Mutations in a minibinder designed against a DUF3284 domain-containing protein

The target is a DUF3284 domain-containing protein from Bacillota.

Target sequence: MQTTIRLNVNDKDLFEIMERSLLQEVNAQGKKQYKPSDIGKGFSYTKRSGKRQVKVHILNWKKPHLYEARFTSDQDMIEVAYQLDPISDRQVDVTYKEVYRKNGKDKSTFTTRLVEKKAVKQAVRMLKAVEKAIQEDHSS

Starting binder sequence: SDEELVKVARDDLKELKPKAEEYKKRNPEKGSEALKLINDELKDIDDPKASFYGIGSYQFFYRILIIFLKN

Predicted starting complex, target first:
Amino acid sequence: MQTTIRLNVNDKDLFEIMERSLLQEVNAQGKKQYKPSDIGKGFSYTKRSGKRQVKVHILNWKKPHLYEARFTSDQDMIEVAYQLDPISDRQVDVTYKEVYRKNGKDKSTFTTRLVEKKAVKQAVRMLKAVEKAIQEDHSS
Amino acid sequence: SDEELVKVARDDLKELKPKAEEYKKRNPEKGSEALKLINDELKDIDDPKASFYGIGSYQFFYRILIIFLKN
């Protein structure tokens, strides 16, 4: 699944929020305090969510243009990629990609147009919420 | 045979809901918007026909919502 959306924020501000949220999650695990320079390709950590554990692997980290990660459980895996292409100092094109596999098998086969539209809707909803939050911070 | 990462997303969103309700007391407009986001996403995740697709976008942005709900 892949979609591209234009946001009225610049690439650096969007990537900074991604970086800050990642560091907050990693540092909340309580084992070590990481800093921005520790994040990069090959970085990994375990996230706890209730009774479940998710292994997170950073597949690509090219600030401020590319974030790619793999989330893995015992039975399934999600890979995500966010590619930020600056349009101006005030606008960015974000290309979001997602692959879901269960037991090593890609489950995107037989995807209907309705199923793909739902996935796009969810990705767009989250990116628009982040856009609004950045814009409100800059208006203060 | 359940999609385990879908269950993770659901549990994360359920954990966010009371935080957004508390935030709403301090900021009614933004708190209501956050609750709408959370409830809309939970409705999409609870759809039994299609719960696993699009879920990757949630895994990243869950933590961003926590940052904004703290303020």

All structures and binding outcomes described here are computed predictions rather than measurements.

The first variant changes Glu4 to Pro, early in the binder's first helix, which presumably makes it a better binder than the starting design. Glu4 lies against target Ser73 and makes a backbone hydrogen bond to target Asp76, whereas proline rests on target Gln75 and Asp76. Proline suits the start of a helix, and removing a negative charge near the aspartate may also help. This variant becomes the working design.

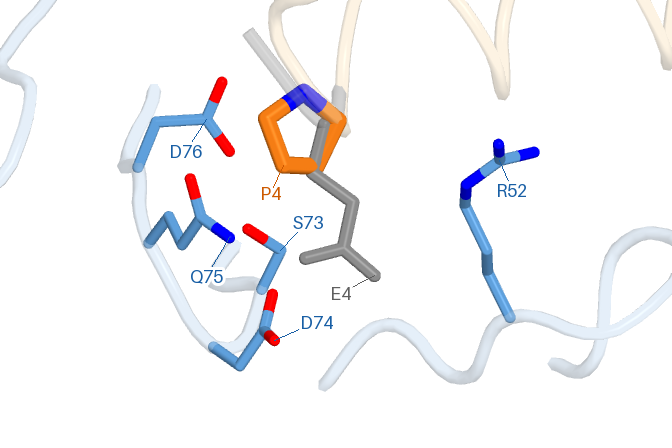
Glu4 to Pro near target Ser73, Gln75 and Asp76, with the old side chain gray, the new one orange and target residues blue. These views use one predicted model apiece and draw its polar contacts as dashes; the discussion ignores those that don't recur across predictions.

Under Glu33 to Ser in the second helix and Gly56 to Ala in the third, predicted affinity goes down. Serine gives up a salt bridge with target Lys132. Alanine reaches target Val80 but loses the glycine's backbone hydrogen bond to target Glu98. Either loss could be responsible, and neither mutation is kept.

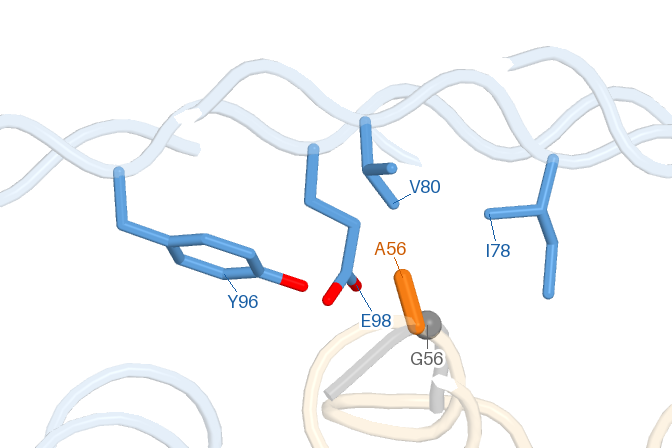
Gly56 to Ala near target Ile78, Val80, Tyr96 and Glu98.

With Gly56 to Phe alone, modeled binding weakens. The binder shifts, and the ring settles against target Gln122. The backbone hydrogen bond to target Glu98 disappears, as does the one from binder Ser57 to target Tyr96. The start of the third helix probably needs to approach these target strands more closely than a side chain at position 56 allows.

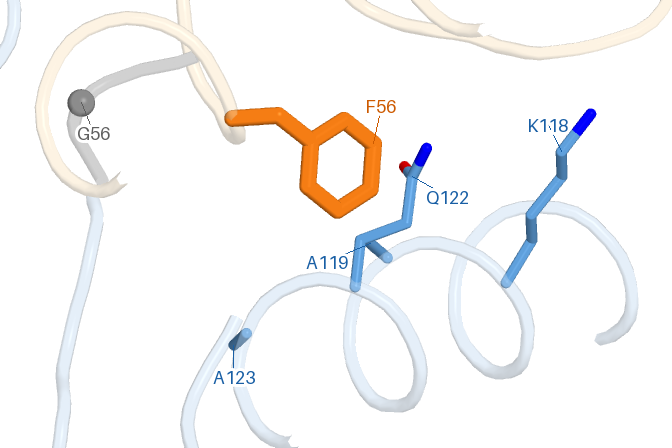
Gly56 to Phe near target Lys118, Ala119, Gln122 and Ala123, with the old binder laid onto the new pose.

Arg63 to Met, in the third helix of the working design, appears unfavorable to predicted binding. Arginine lies along target Ser21, Leu22 and Glu25 and hydrogen bonds to target Tyr67. Here methionine touches target Ile17 and Ser21 instead, so the cost may come from losing both the polar bond and the contact with target Leu22 and Glu25.

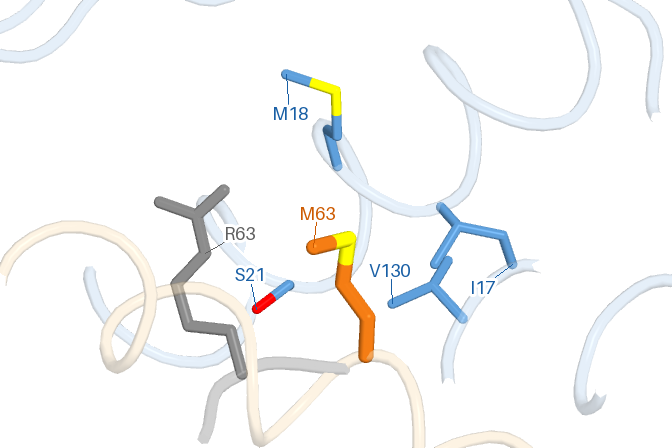
Arg63 to Met near target Ile17, Met18 and Ser21, with the old binder laid onto the new pose.

When Lys7 to Tyr and Asp12 to Thr are modeled together in the first helix, the complex is strongly destabilized. Tyrosine keeps the lysine's contact with target Arg52 and removes a pairing of like charges. Threonine, however, loses the aspartate's salt bridge with target Lys47 and its hydrogen bond to target Ser49. That loss is the likelier cause, although the mutations are not tested separately.

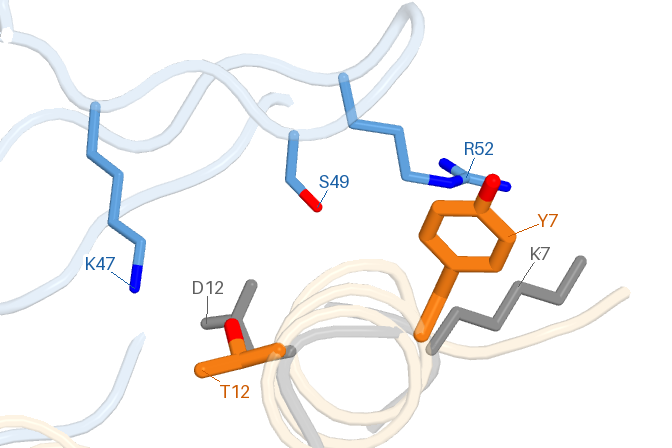
Lys7 to Tyr and Asp12 to Thr near target Lys47, Ser49 and Arg52.

Tyr53 to Thr, in the loop before the third helix, and Ile67 to Tyr, late in that helix, presumably make the binder superior to the working design. Tyr53 touches target Met1, while the smaller threonine also meets target Thr111, Val115 and Ala119. The new tyrosine keeps the isoleucine's contacts with target Arg20 and Ser21, extends to target Gln24 and hydrogen bonds to the arginine. A closer fit at either site could explain the gain, and both mutations are carried forward.

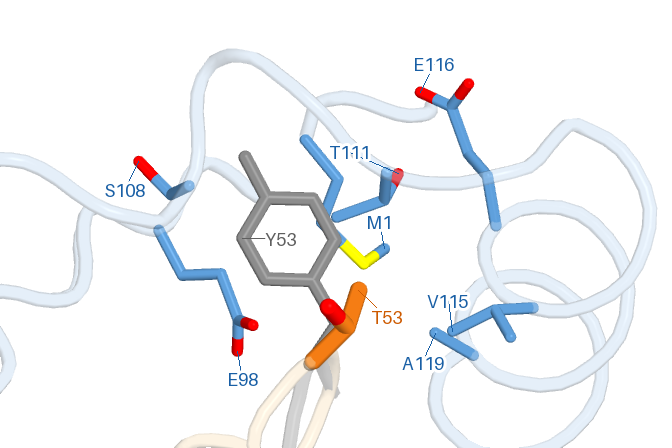
Tyr53 to Thr near target Met1, Thr111, Val115 and Ala119.

Under Lys30 to Leu, in the second helix, computed affinity goes up. The lysine only grazes target Glu136, whereas leucine nestles against Lys132 and Ala133 on the target's last helix. A nonpolar side chain plausibly suits the alanine and the hydrocarbon stem of that lysine. Binder Glu29 also gains a salt bridge with target Lys132, although salt bridges to target Arg125 are lost. The leucine joins the working design.

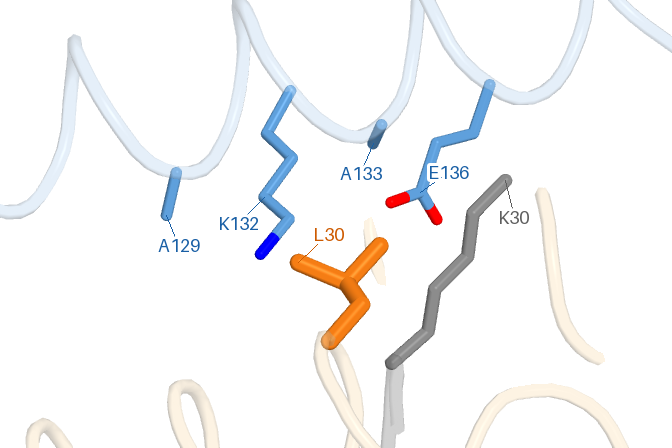
Lys30 to Leu near target Ala129, Lys132, Ala133 and Glu136, with the old binder laid onto the new pose.

With Ser57 to Thr, early in the third helix, predicted binding weakens. Both residues make backbone hydrogen bonds to target Tyr96 and Glu98 and sit against target Tyr96 and Ala123. These unchanged contacts do not explain the result, though a branched side chain may be crowded here. Serine stays.

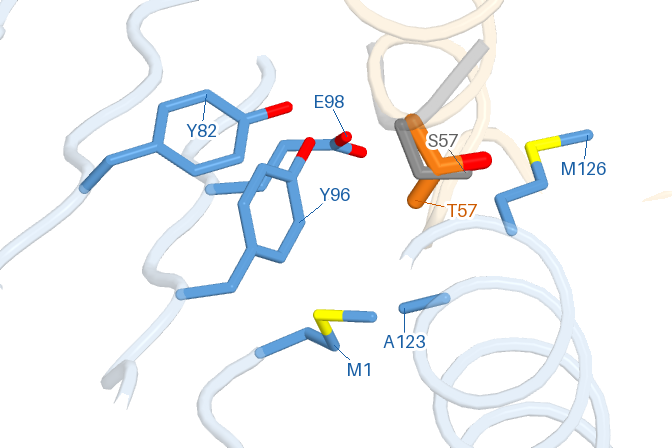
Ser57 to Thr near target Tyr96, Glu98 and Ala123.

Ser51 to Asp, in the loop before the third helix, seems inconsequential for predicted binding. Serine has no lasting contact with the target, and aspartate adds a hydrogen bond to target Thr111. A bond that competes with water may be worth little, and the working design is unchanged.

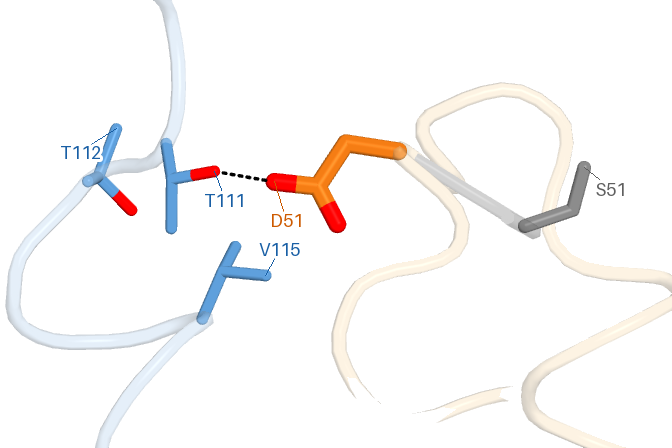
Ser51 to Asp near target Thr111, Thr112 and Val115, with the old binder laid onto the new pose.

When Lys14 to Glu in the first helix and Gln59 to Phe in the third are modeled, the complex is destabilized. Neither residue at position 14 engages the target steadily. Phenylalanine keeps the glutamine's contact with target Phe71 but trades a hydrogen bond to target Lys47 for simple packing. This suggests that a polar group is useful at position 59, though the charge reversal could matter indirectly. Both mutations are dropped.

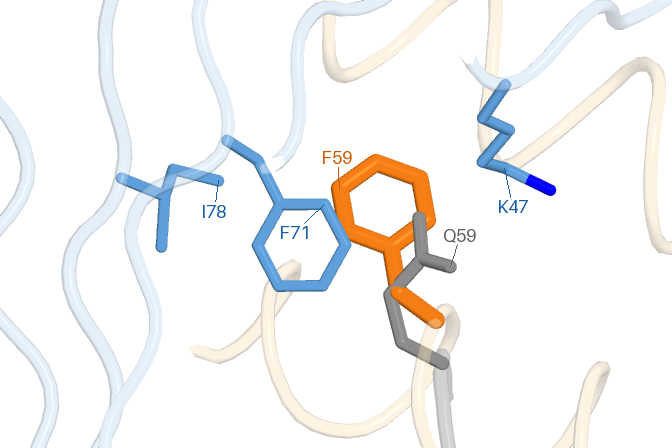
Gln59 to Phe near target Lys47, Phe71 and Ile78.

Val8 to Met, in the first helix, presumably leaves the binder on par with the working design. Valine sits on target Ser49, Arg52 and Val54. Methionine leaves the arginine, reaches target Lys47 and Phe71, and adds a backbone hydrogen bond to target Ser49. This strand surface appears to accept either nonpolar residue, and valine is retained.

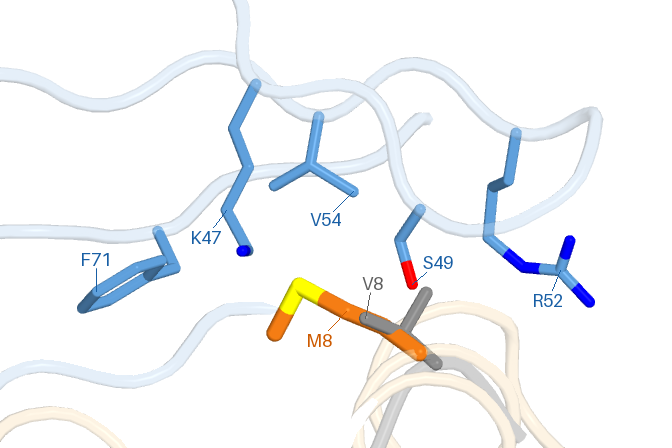
Val8 to Met near target Lys47, Ser49, Arg52, Val54 and Phe71.

Under Ser57 to Ala, predicted affinity holds steady. Alanine preserves the backbone hydrogen bonds to target Tyr96 and Glu98 and the contact with target Ala123. Taken with the threonine variant, this suggests that small size matters more than the hydroxyl group. The working design keeps serine.

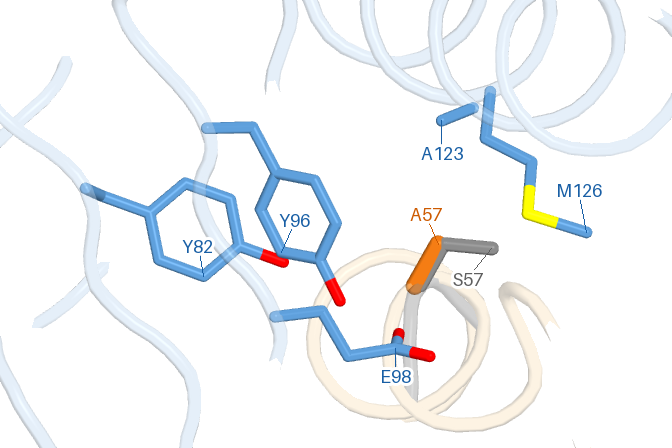
Ser57 to Ala near target Tyr96, Glu98 and Ala123.

With Glu3 to Gln near the amino terminus and Phe61 to Val in the third helix, modeled binding weakens sharply. Glutamine hydrogen bonds to target Tyr100 but loses the glutamate's salt bridge with target Lys102. Valine still touches target Met126 but no longer reaches target Ala129. The lost charge and the smaller nonpolar surface may both contribute, and neither mutation is kept.

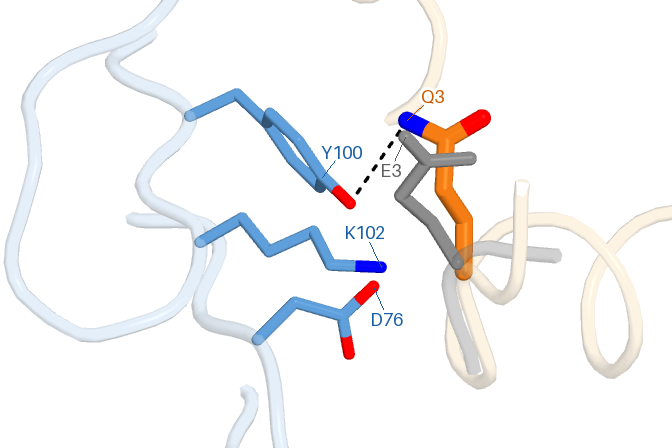
Glu3 to Gln near target Asp76, Tyr100 and Lys102.

Tyr67 to Lys and Lys70 to Tyr, at the end of the third helix, appear highly unfavorable to predicted binding. Binder Tyr67 covers target Arg20, Ser21 and Gln24. The lysine replacing it forms a salt bridge with target Asp137 but brings a positive charge close to target Arg20. At position 70, tyrosine loses the contact with target Gln24. The pair uncovers part of this target helix, which probably outweighs the new salt bridge.

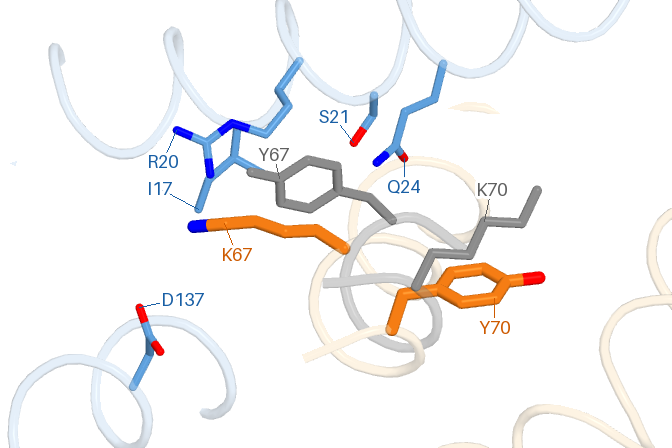
Tyr67 to Lys and Lys70 to Tyr near target Ile17, Arg20, Ser21, Gln24 and Asp137.

When Arg63 to Ala is modeled, the complex is strongly destabilized. Alanine touches target Ile17 and Ser21 but loses the arginine's contacts with target Leu22 and Glu25 and its hydrogen bond to target Tyr67. The penalty exceeds that seen with methionine, suggesting that side-chain length matters here.

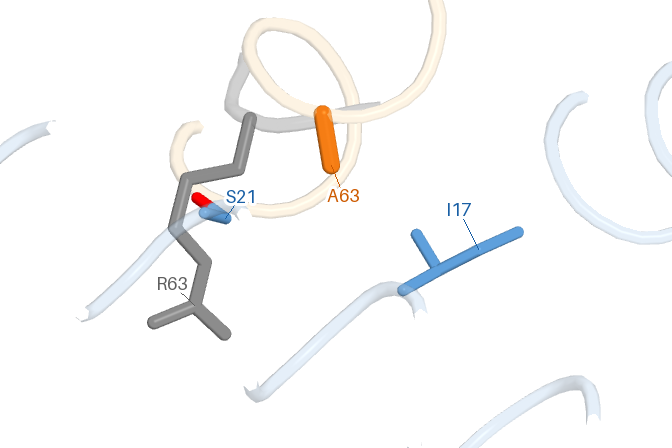
Arg63 to Ala near target Ile17 and Ser21, with the old binder laid onto the new pose.

Ile64 to Glu, in the third helix, presumably makes the binder far inferior to the working design. Isoleucine fits between Ile17 and Val130, which belong to different target helices. With glutamate the binder shifts, both contacts vanish, and the new charge ends up near target Glu25. The nonpolar site most likely cannot accommodate a carboxylate.

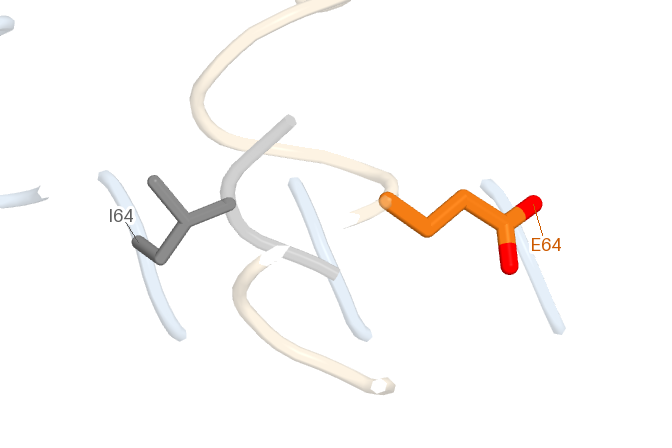
Ile64 to Glu, with the old binder laid onto the new pose and no target residue close enough to be drawn.

Under Ser51 to Asp and Phe52 to Gly in the loop, together with Ile64 to Val, computed affinity goes up. Aspartate again hydrogen bonds to target Thr111. Glycine gives up the phenylalanine's packing against target Tyr100 and Lys107, while valine keeps the contacts with target Ile17 and Val130. Since the aspartate is neutral alone, the gain probably involves the other mutations or the combination, but the contacts do not show how. All three are carried forward.

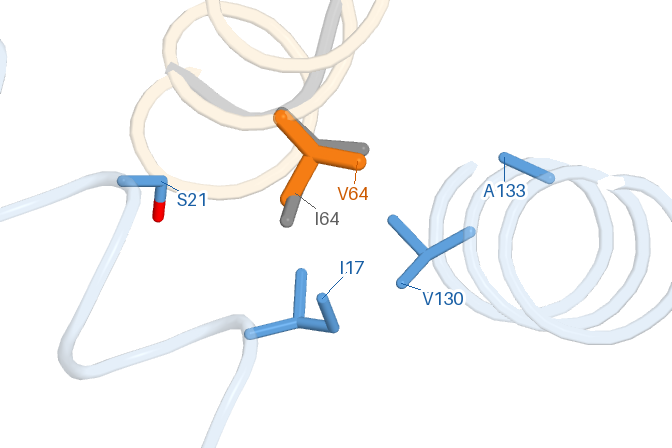
Ile64 to Val near target Ile17, Ser21, Val130 and Ala133.

With Lys49 to Asn in the loop and Arg63 to Met, predicted binding holds steady. Either residue at position 49 only brushes target Val115. Methionine again lacks the hydrogen bond to target Tyr67, but this time it keeps the contacts with target Ser21, Leu22 and Glu25. Filling that space may matter more than the bond, although both the background and the accompanying mutation differ from the earlier methionine variant. Neither change is adopted.

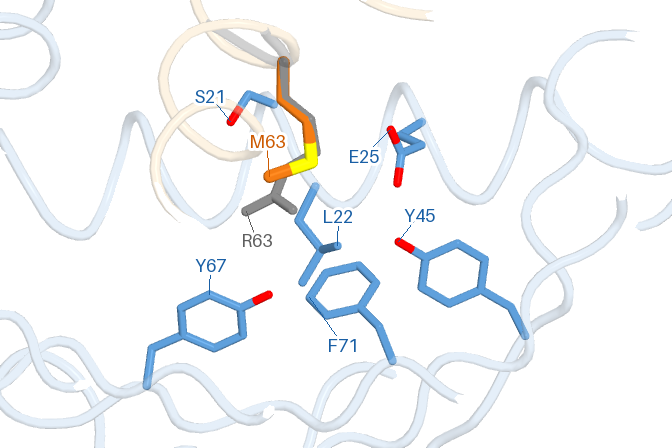
Arg63 to Met near target Ser21, Leu22, Glu25 and Tyr67.

The best design overall carries Glu4 to Pro, Lys30 to Leu, Ser51 to Asp, Phe52 to Gly, Tyr53 to Thr, Ile64 to Val and Ile67 to Tyr. It is predicted to bind far better than the starting design, and its interface is modeled with confidence.

Final binder sequence: SDEPLVKVARDDLKELKPKAEEYKKRNPELGSEALKLINDELKDIDDPKADGTGIGSYQFFYRVLIYFLKN

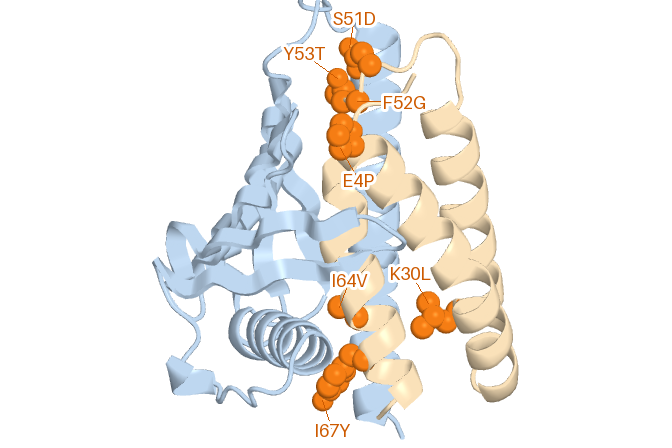
The final complex, with the target pale blue, the binder pale orange and side chains that differ from the start shown as orange spheres.

The predictions favor a binder whose third helix lies close against the target. Glycine at position 56 and serine or alanine at 57 accompany backbone hydrogen bonds to target Tyr96 and Glu98. Nonpolar residues follow, with Phe60 against target Met18 and Tyr82, Phe61 against target Met126 and Ala129, and valine or isoleucine at 64 between target Ile17 and Val130. Position 63 favors a long side chain, most reliably arginine, along target Leu22 and Glu25. On either side of this core, the models favor proline at 4 and leucine at 30, while binder Leu5 and Val8 cover the target strands.

Evidence from combined mutations, which is less direct, supports threonine at 53, tyrosine at 67, glutamine at 59 and an aspartate at 12 facing target Lys47. The predictions argue against bulk at 56, branching at 57, a short side chain at 63 and a negative charge at 64, and probably against shrinking binder Phe61 or placing a positive charge beside target Arg20.